# Reshaping a minibinder for a META domain, change by change

The target is a META domain-containing protein from Roseibacterium beibuensis, and the binder is a 71-residue helical miniprotein. The structures and binding effects described here all come from computation, and none was observed in an experiment.

Target sequence: MHRISIALAIAMTVPPAAFANGDDLPPQLVGPDWQVLQIGDEDLPEDVEVTLTMGEDGRLAGAGGCNRYFAGYEVTDGTISVAEIASTMMACEEARMALERRYFDALSRVETYAFDEDGLLVLSDADGVAITARAGDAEED

Starting design: GNNLPPGAERIQRIVREIDRIIREAKRRGESIEETKRKLARFLEENAESEKEYRSLLAFAFDLLIYIWRRR

Predicted complex (target, then binder):
Amino acid sequence: MHRISIALAIAMTVPPAAFANGDDLPPQLVGPDWQVLQIGDEDLPEDVEVTLTMGEDGRLAGAGGCNRYFAGYEVTDGTISVAEIASTMMACEEARMALERRYFDALSRVETYAFDEDGLLVLSDADGVAITARAGDAEED
Amino acid sequence: GNNLPPGAERIQRIVREIDRIIREAKRRGESIEETKRKLARFLEENAESEKEYRSLLAFAFDLLIYIWRRR
Repeated sequence: MHRISIALAIAMTVPPAAFANGDDLPPQLVGPDWQVLQIGDEDLPEDVEVTLTMGEDGRLAGAGGCNRYFAGYEVTDGTISVAEIASTMMACEEARMALERRYFDALSRVETYAFDEDGLLVLSDADGVAITARAGDAEED
Repeated sequence: GNNLPPGAERIQRIVREIDRIIREAKRRGESIEETKRKLARFLEENAESEKEYRSLLAFAFDLLIYIWRRR
């Protein structure tokens, strides 16, 4: 009997990364400049900006309260994983540094994403909601 | 928990060097264009893939604008 399976070996020439990346990026998630409202169940102070943008190039970046940060990310079927977070090295007052550590810790643990009825982004870890964010309009200059 | 992968320390060093390049360039009064060229050259030498290069360069240029406009 024949080697029909061998005739289909052409599939080995397909680069997996090219098909796995940009084709599955959810349009609601990727692109907006998300403004973080809560870390866990704690509201952010009024004078602190924490932001998160996910780009089509696999970049996750933003402001962490004191420093700016960068990480890789991957998204599949309602799941999200965030690679190691790198940040700049500014020193700020201790309250800001503590908030930034809480944010980076929360962000590193996220495993799923969803949108609530108001369009808020909800990022969750194994224990529940880790980050809640609003789609930010870049403040008009 | 486990330890950070070895690549995590490398990316952190790259991000901190980007920050240092930008802040030194601003302190010296270098142009944005010259600073962009320095950032691109640094990342060409330190990024390990085309995807990583593009991602870090976008981050670097966003950070450059952010730092330049804060003064």

The starting design meets the target mainly with two helices. Helix 1 and the loop before it lie along the target loop from Glu84 to Met89. Helix 3 covers the target's strand residues Arg59, Arg68, Tyr69 and Phe70, and reaches Asp57 in another loop.

Each round alters the incumbent, the best design so far, and is compared with it. Every change is made in the binder.

## Round 1: Phe59Leu

The binder's Phe59, in helix 3, rests against the target's Tyr69 and Phe70. Suppose there is budget only for variants that improve binding. Does Phe59Leu qualify?

Prediction: It doesn't; binding falls sharply.

The variant has no reliable modelled position on the target. Leucine is still hydrophobic, but it may lack the broad, flat face that suits these aromatic neighbours.

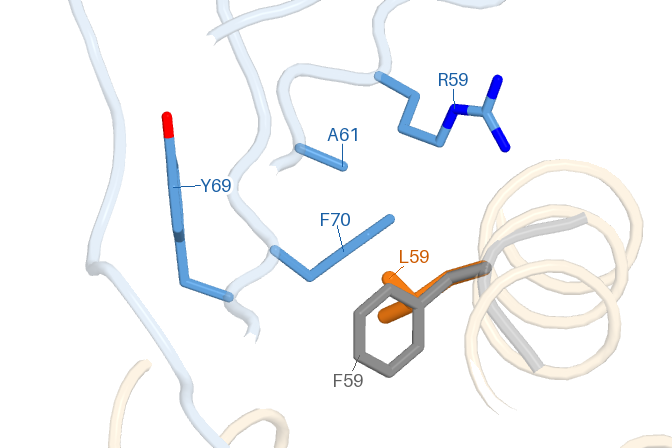
Phe59Leu laid onto the earlier pose, with the old side chain gray, the new one orange, and target residues including Tyr69 and Phe70 blue. These views use one predicted model apiece and draw its polar contacts as dashes; the text follows the consensus of the predictions, so the two can differ.

## Round 2: Leu56Phe

Leu56, also in helix 3, touches the target's Phe70. Is the Leu56Phe variant a stronger binder than the incumbent?

Prediction: No, weaker.

Its placement is uncertain, so there are no dependable contacts to inspect. A rigid ring may fit beside Phe70 less comfortably than leucine does.

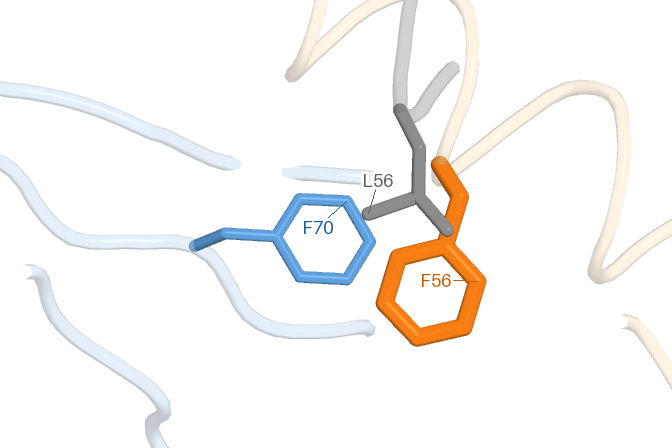
Leu56Phe beside the target's Phe70.

## Round 3: Ala8Arg + Val15Tyr

Ala8, in the binder's opening loop, contacts the target's Glu84. Val15, in helix 1, lies against the target's Ala86 and Ser87. Is binding lost with Ala8Arg + Val15Tyr?

Prediction: Yes, it declines steeply.

No convincing arrangement of the complex emerges. Both replacements are much larger and could crowd the target loop, but their effects cannot be separated.

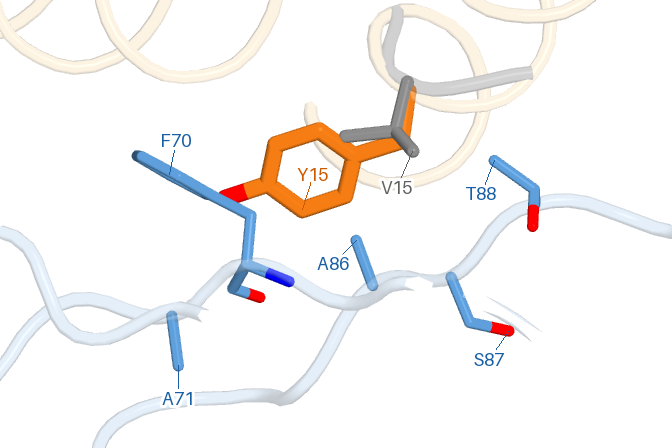
Val15Tyr laid onto the earlier pose, near the target's Phe70, Ala86, Ser87 and Thr88.

## Round 4: Phe59Tyr

Phe59Tyr adds a hydroxyl to the binder ring that meets the target's Tyr69 and Phe70. If only improvements are affordable, does it make the cut?

Prediction: It doesn't; binding goes down.

The loss is smaller than with leucine, though the pose is again unreliable. Keeping the ring probably helps, while the hydroxyl may be buried without a partner.

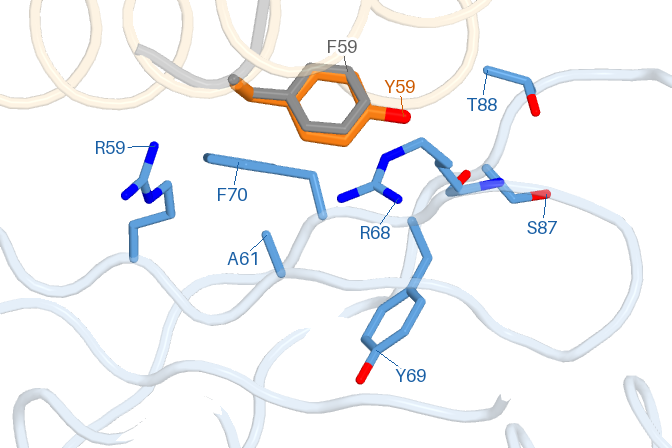
Phe59Tyr laid onto the earlier pose, among target residues including Arg68, Tyr69 and Phe70.

## Round 5: Leu56Asn + Arg69Asn

Leu56 leans on the target's Phe70, while the binder's Arg69, late in helix 3, has no lasting target contact. Does Leu56Asn + Arg69Asn bind more strongly than the incumbent?

Prediction: No, far more weakly.

The binder's position becomes unclear. A polar amide is a plausible mismatch for Phe70, although the change at 69 could also contribute.

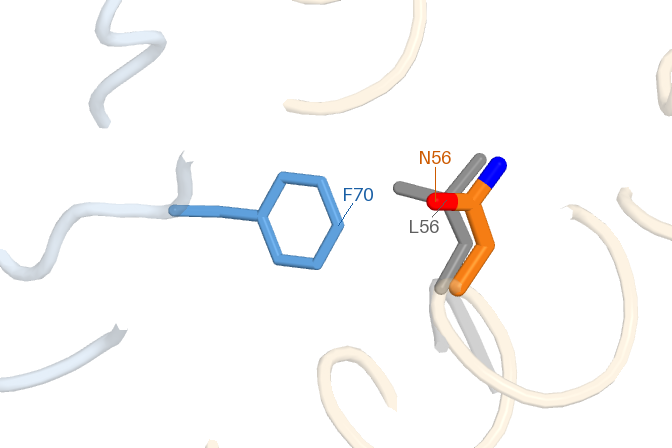
Leu56Asn laid onto the earlier pose, next to the target's Phe70.

## Round 6: Gln12Asp

Gln12, in helix 1, touches the target's Ala86 and hydrogen-bonds to the backbone of its Ser87. Does Gln12Asp cost binding?

Prediction: Yes, a great deal.

This variant cannot be placed with confidence. Aspartate is shorter and lacks glutamine's hydrogen-bond donor, so it may miss that backbone. It also brings negative charge toward a loop carrying Glu84.

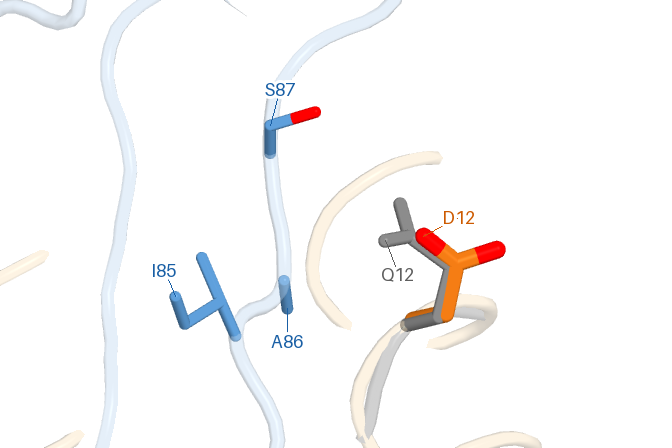
Gln12Asp laid onto the earlier pose, by the target's Ile85, Ala86 and Ser87.

## Round 7: Asp62Thr

Asp62, in helix 3, forms a salt bridge with the target's Arg59. On a budget reserved for better binders, does Asp62Thr qualify?

Prediction: It doesn't; binding drops.

The modelled pose is doubtful. Neutral threonine cannot form a salt bridge, which is the likely cost. The starting design is still the incumbent.

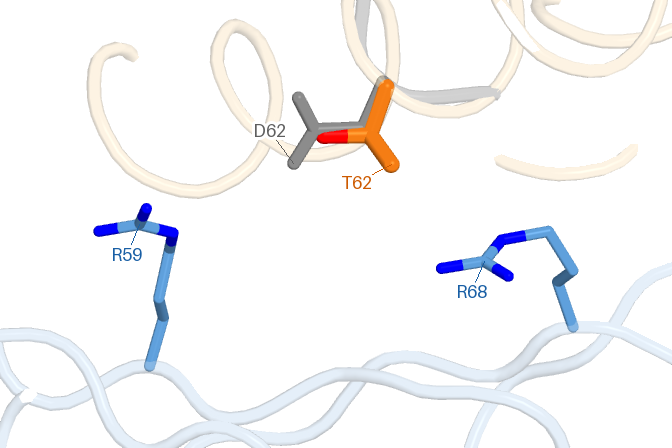
Asp62Thr with the target's Arg59 and Arg68.

## Round 8: Arg16Val

Arg16, in helix 1, lies against the target's Met89. Is the Arg16Val variant stronger than the incumbent?

Prediction: Yes, much stronger.

Val16 keeps the Met89 contact. A compact hydrophobic group probably suits methionine better than a long, charged side chain that is costly to immobilize. The predicted gain comes even though the binder's Ser55 loses its hydrogen bond to the backbone of the target's Asp57. This variant becomes the incumbent.

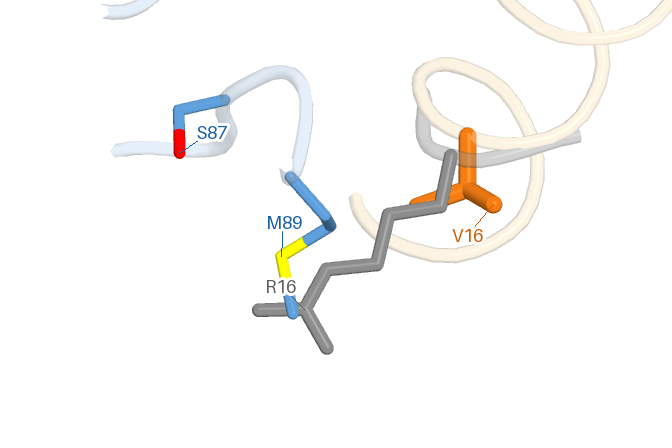
Arg16Val near the target's Ser87 and Met89.

## Round 9: Ile11Leu + Ser55Gln

Ile11, in helix 1, touches the target's Phe70. Ser55, in helix 3, now contacts the target's Arg59 and Phe70. Is binding lost with Ile11Leu + Ser55Gln?

Prediction: No, it's gained.

Leu11 reaches the target's Ala86 as well as Phe70. Gln55 keeps serine's contacts, adds Gly58 and restores the hydrogen bond to the Asp57 backbone. The binder's Val15 also picks up the target's Thr88.

Leucine's different branching and glutamine's longer reach could both help, and neither can claim the credit alone. Both carry forward.

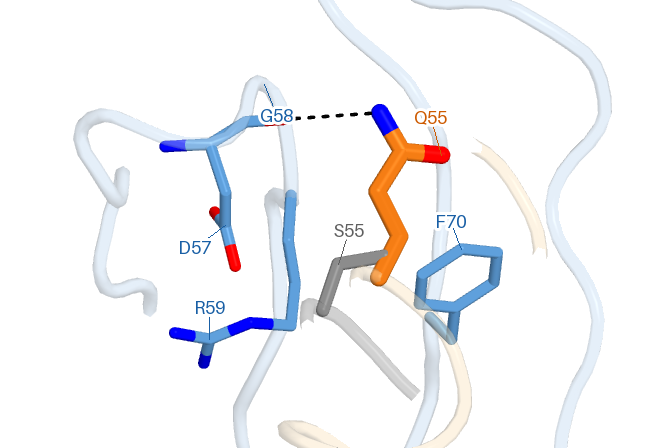
Ser55Gln with the target's Asp57, Gly58, Arg59 and Phe70.

## Round 10: Val15Met

Val15 now sits against the target's Ala86, Ser87 and Thr88. With funds only for improvements, does Val15Met earn a place?

Prediction: It doesn't; binding goes down sharply.

Met15 retains Ala86 and Ser87 but trades Thr88 for Phe70, and the binder's Phe59 gains a contact with the target's Arg68. New contacts are no guarantee of a better fit. This spot probably needs a small side chain, which would also agree with round 3.

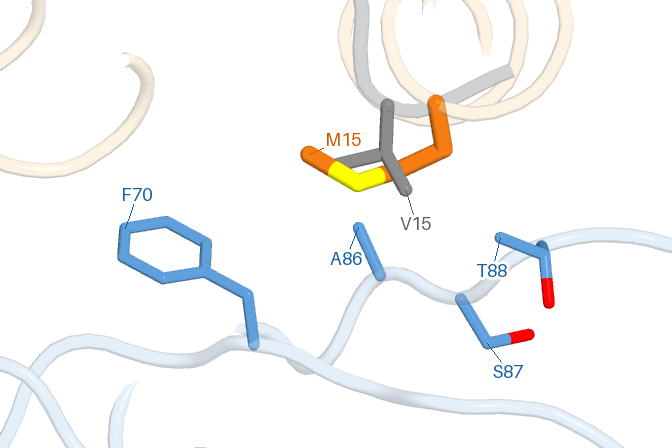
Val15Met among the target's Phe70, Ala86, Ser87 and Thr88.

## Round 11: Gln55Met + Phe59Trp

Gln55 hydrogen-bonds to the target's Asp57 backbone and touches Gly58, Arg59 and Phe70. The binder's Phe59 meets the target's Tyr69 and Phe70. Does Gln55Met + Phe59Trp outdo the incumbent?

Prediction: No, binding is about equivalent.

Met55 touches the same residues without the hydrogen bond. Trp59 keeps the aromatic contacts and adds a hydrogen bond to the Tyr69 backbone, while Val15 loses Thr88. Gains and losses may cancel, or both changes may be nearly neutral. The incumbent stays.

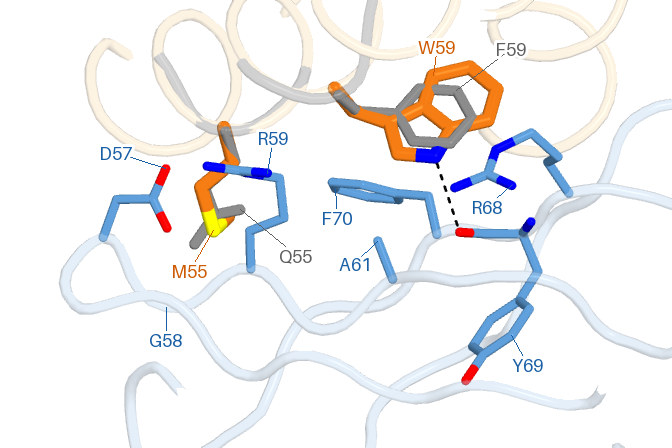
Gln55Met + Phe59Trp with target residues including Asp57, Arg59, Tyr69 and Phe70.

## Round 12: Gly7Ala + Arg54Tyr

Gly7, in the opening loop, has no consistent target contact, and Arg54, in helix 3, only grazes the target's Asp57. Does binding suffer with Gly7Ala + Arg54Tyr?

Prediction: Yes, it declines greatly.

Ala7 remains out of steady contact and Tyr54 just brushes Asp57, so the contacts don't explain the result. The loop might need glycine's flexibility, or arginine's charge might help near Asp57.

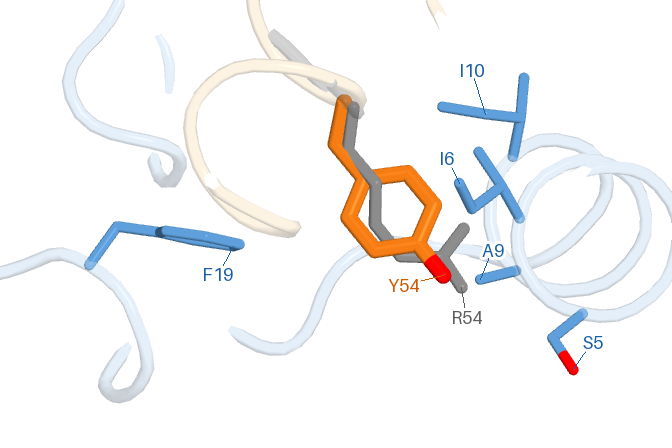
Arg54Tyr, with the old binder laid onto the new pose and the target's Ser5, Ile6, Ala9, Ile10 and Phe19 drawn.

## Round 13: Leu56Phe

Leu56 still touches the target's Phe70, but the incumbent has changed since round 2. If the budget covers only better binders, does Leu56Phe qualify here?

Prediction: It doesn't; binding falls a long way.

Phe56 does contact Phe70. Elsewhere, the binder's Leu63 gains the target's Thr88, and the binder's Ala58 loses the target's Arg59. The bulkier ring may nudge helix 3 out of place, which would fit its predicted cost in both backgrounds.

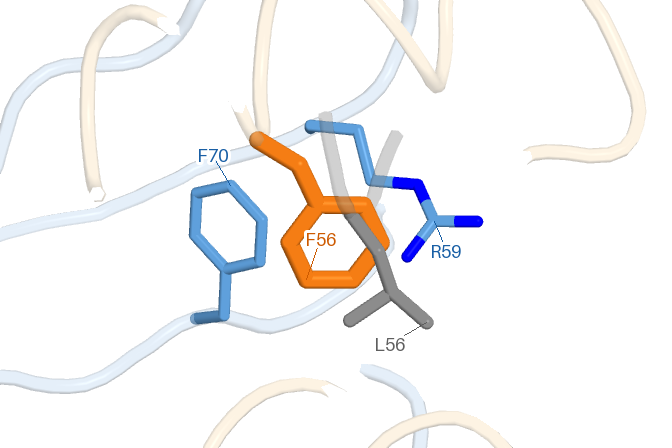
Leu56Phe with the target's Arg59 and Phe70.

## Round 14: Asp62Gln

Asp62 maintains its salt bridge with the target's Arg59. Is the Asp62Gln variant a stronger binder than the incumbent?

Prediction: No, weaker.

Gln62 still reaches Arg59, but through a hydrogen bond alone. Together with threonine in round 7, this suggests that the negative charge matters and a neutral polar group cannot replace it.

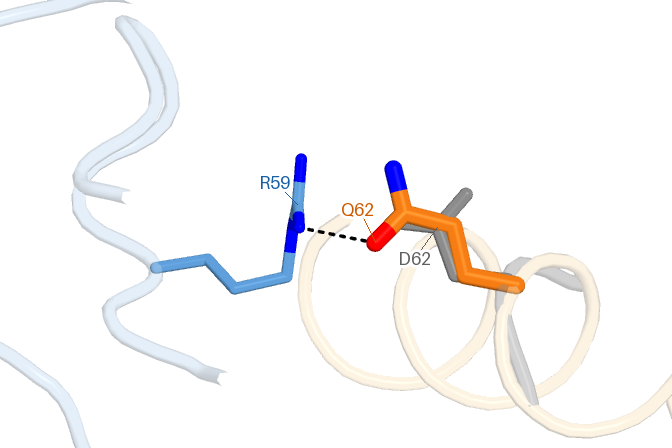
Asp62Gln facing the target's Arg59.

## Round 15: Glu9Ser

Glu9, in the opening loop, makes no stable contact with the target. Is binding lost with Glu9Ser?

Prediction: No, it improves.

Ser9 hydrogen-bonds to the target's Glu84. The binder's Leu11 also reaches Glu84, and its Pro5 gains Met89, although Val15 lets go of Thr88. Serine probably helps by replacing a repelling negative charge with a hydrogen-bond donor. The change joins the incumbent.

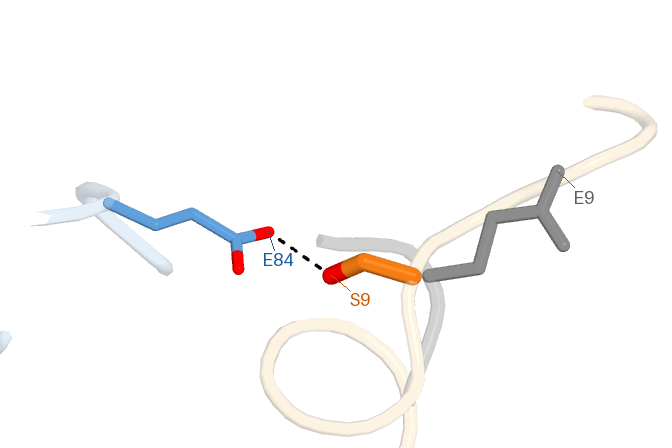
Glu9Ser beside the target's Glu84.

## Round 16: Leu56Val + Tyr66Phe

In helix 3, Leu56 contacts the target's Phe70 and Tyr66 lies against the target's Arg68. With money only for improvements, does Leu56Val + Tyr66Phe qualify?

Prediction: It doesn't; binding goes down.

Both new residues keep their partners, but the binder's Gln55 loses its packing with the target's Gly58. Valine may fill the space less well and is less suited to helices, or tyrosine's hydroxyl may be missed. The pairing leaves the cause open.

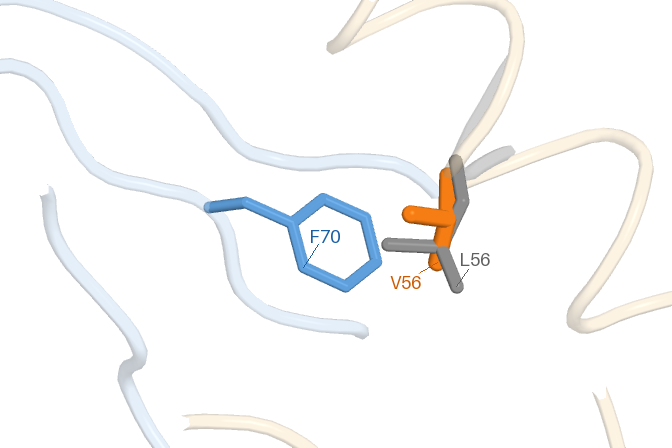
Leu56Val next to the target's Phe70.

## What this target wants

The best design overall is the one from round 15, carrying Glu9Ser + Ile11Leu + Arg16Val + Ser55Gln. It is predicted to bind far better than the start, with a confidently modelled interface.

Final design: GNNLPPGASRLQRIVVEIDRIIREAKRRGESIEETKRKLARFLEENAESEKEYRQLLAFAFDLLIYIWRRR

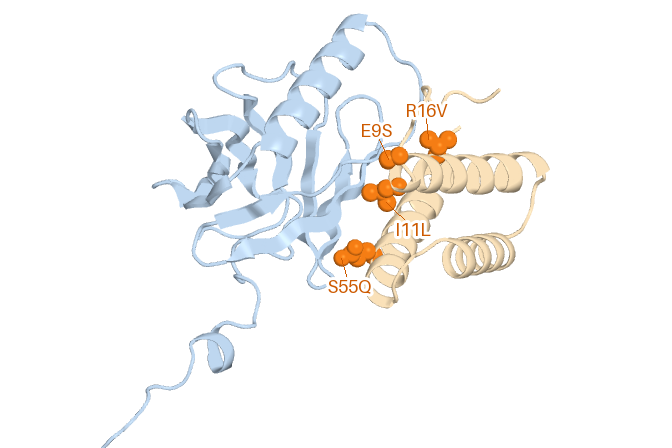
The whole final complex, with the target pale blue, the binder pale orange and the side chains that differ from the start as orange spheres.

Around the target's Phe70, the predictions favor a closely fitted hydrophobic cluster of binder residues Leu11, Leu56 and Phe59. Position 56 does best as leucine, though its smaller replacements appear only in pairs. Position 59 seems to need an aromatic ring, with phenylalanine ahead of tyrosine and tryptophan tolerated alongside Met55.

Along the target loop from Glu84 to Met89, they favor a small hydrogen-bond donor at binder position 9, glutamine at 12 for the Ser87 backbone, and compact valines at 15 and 16. On helix 3, they favor a negative charge at 62 for the target's Arg59. Gln55, adopted together with Leu11, hydrogen-bonds to the Asp57 and Gly58 backbone in the final model.

The predictions argue against extra bulk at 15 or 56, acidic residues at 9 or 12, arginine at 16 and neutral replacements at 62. Positions that scarcely contact the target also deserve care, since changing 7 and 54 together carries a large predicted cost.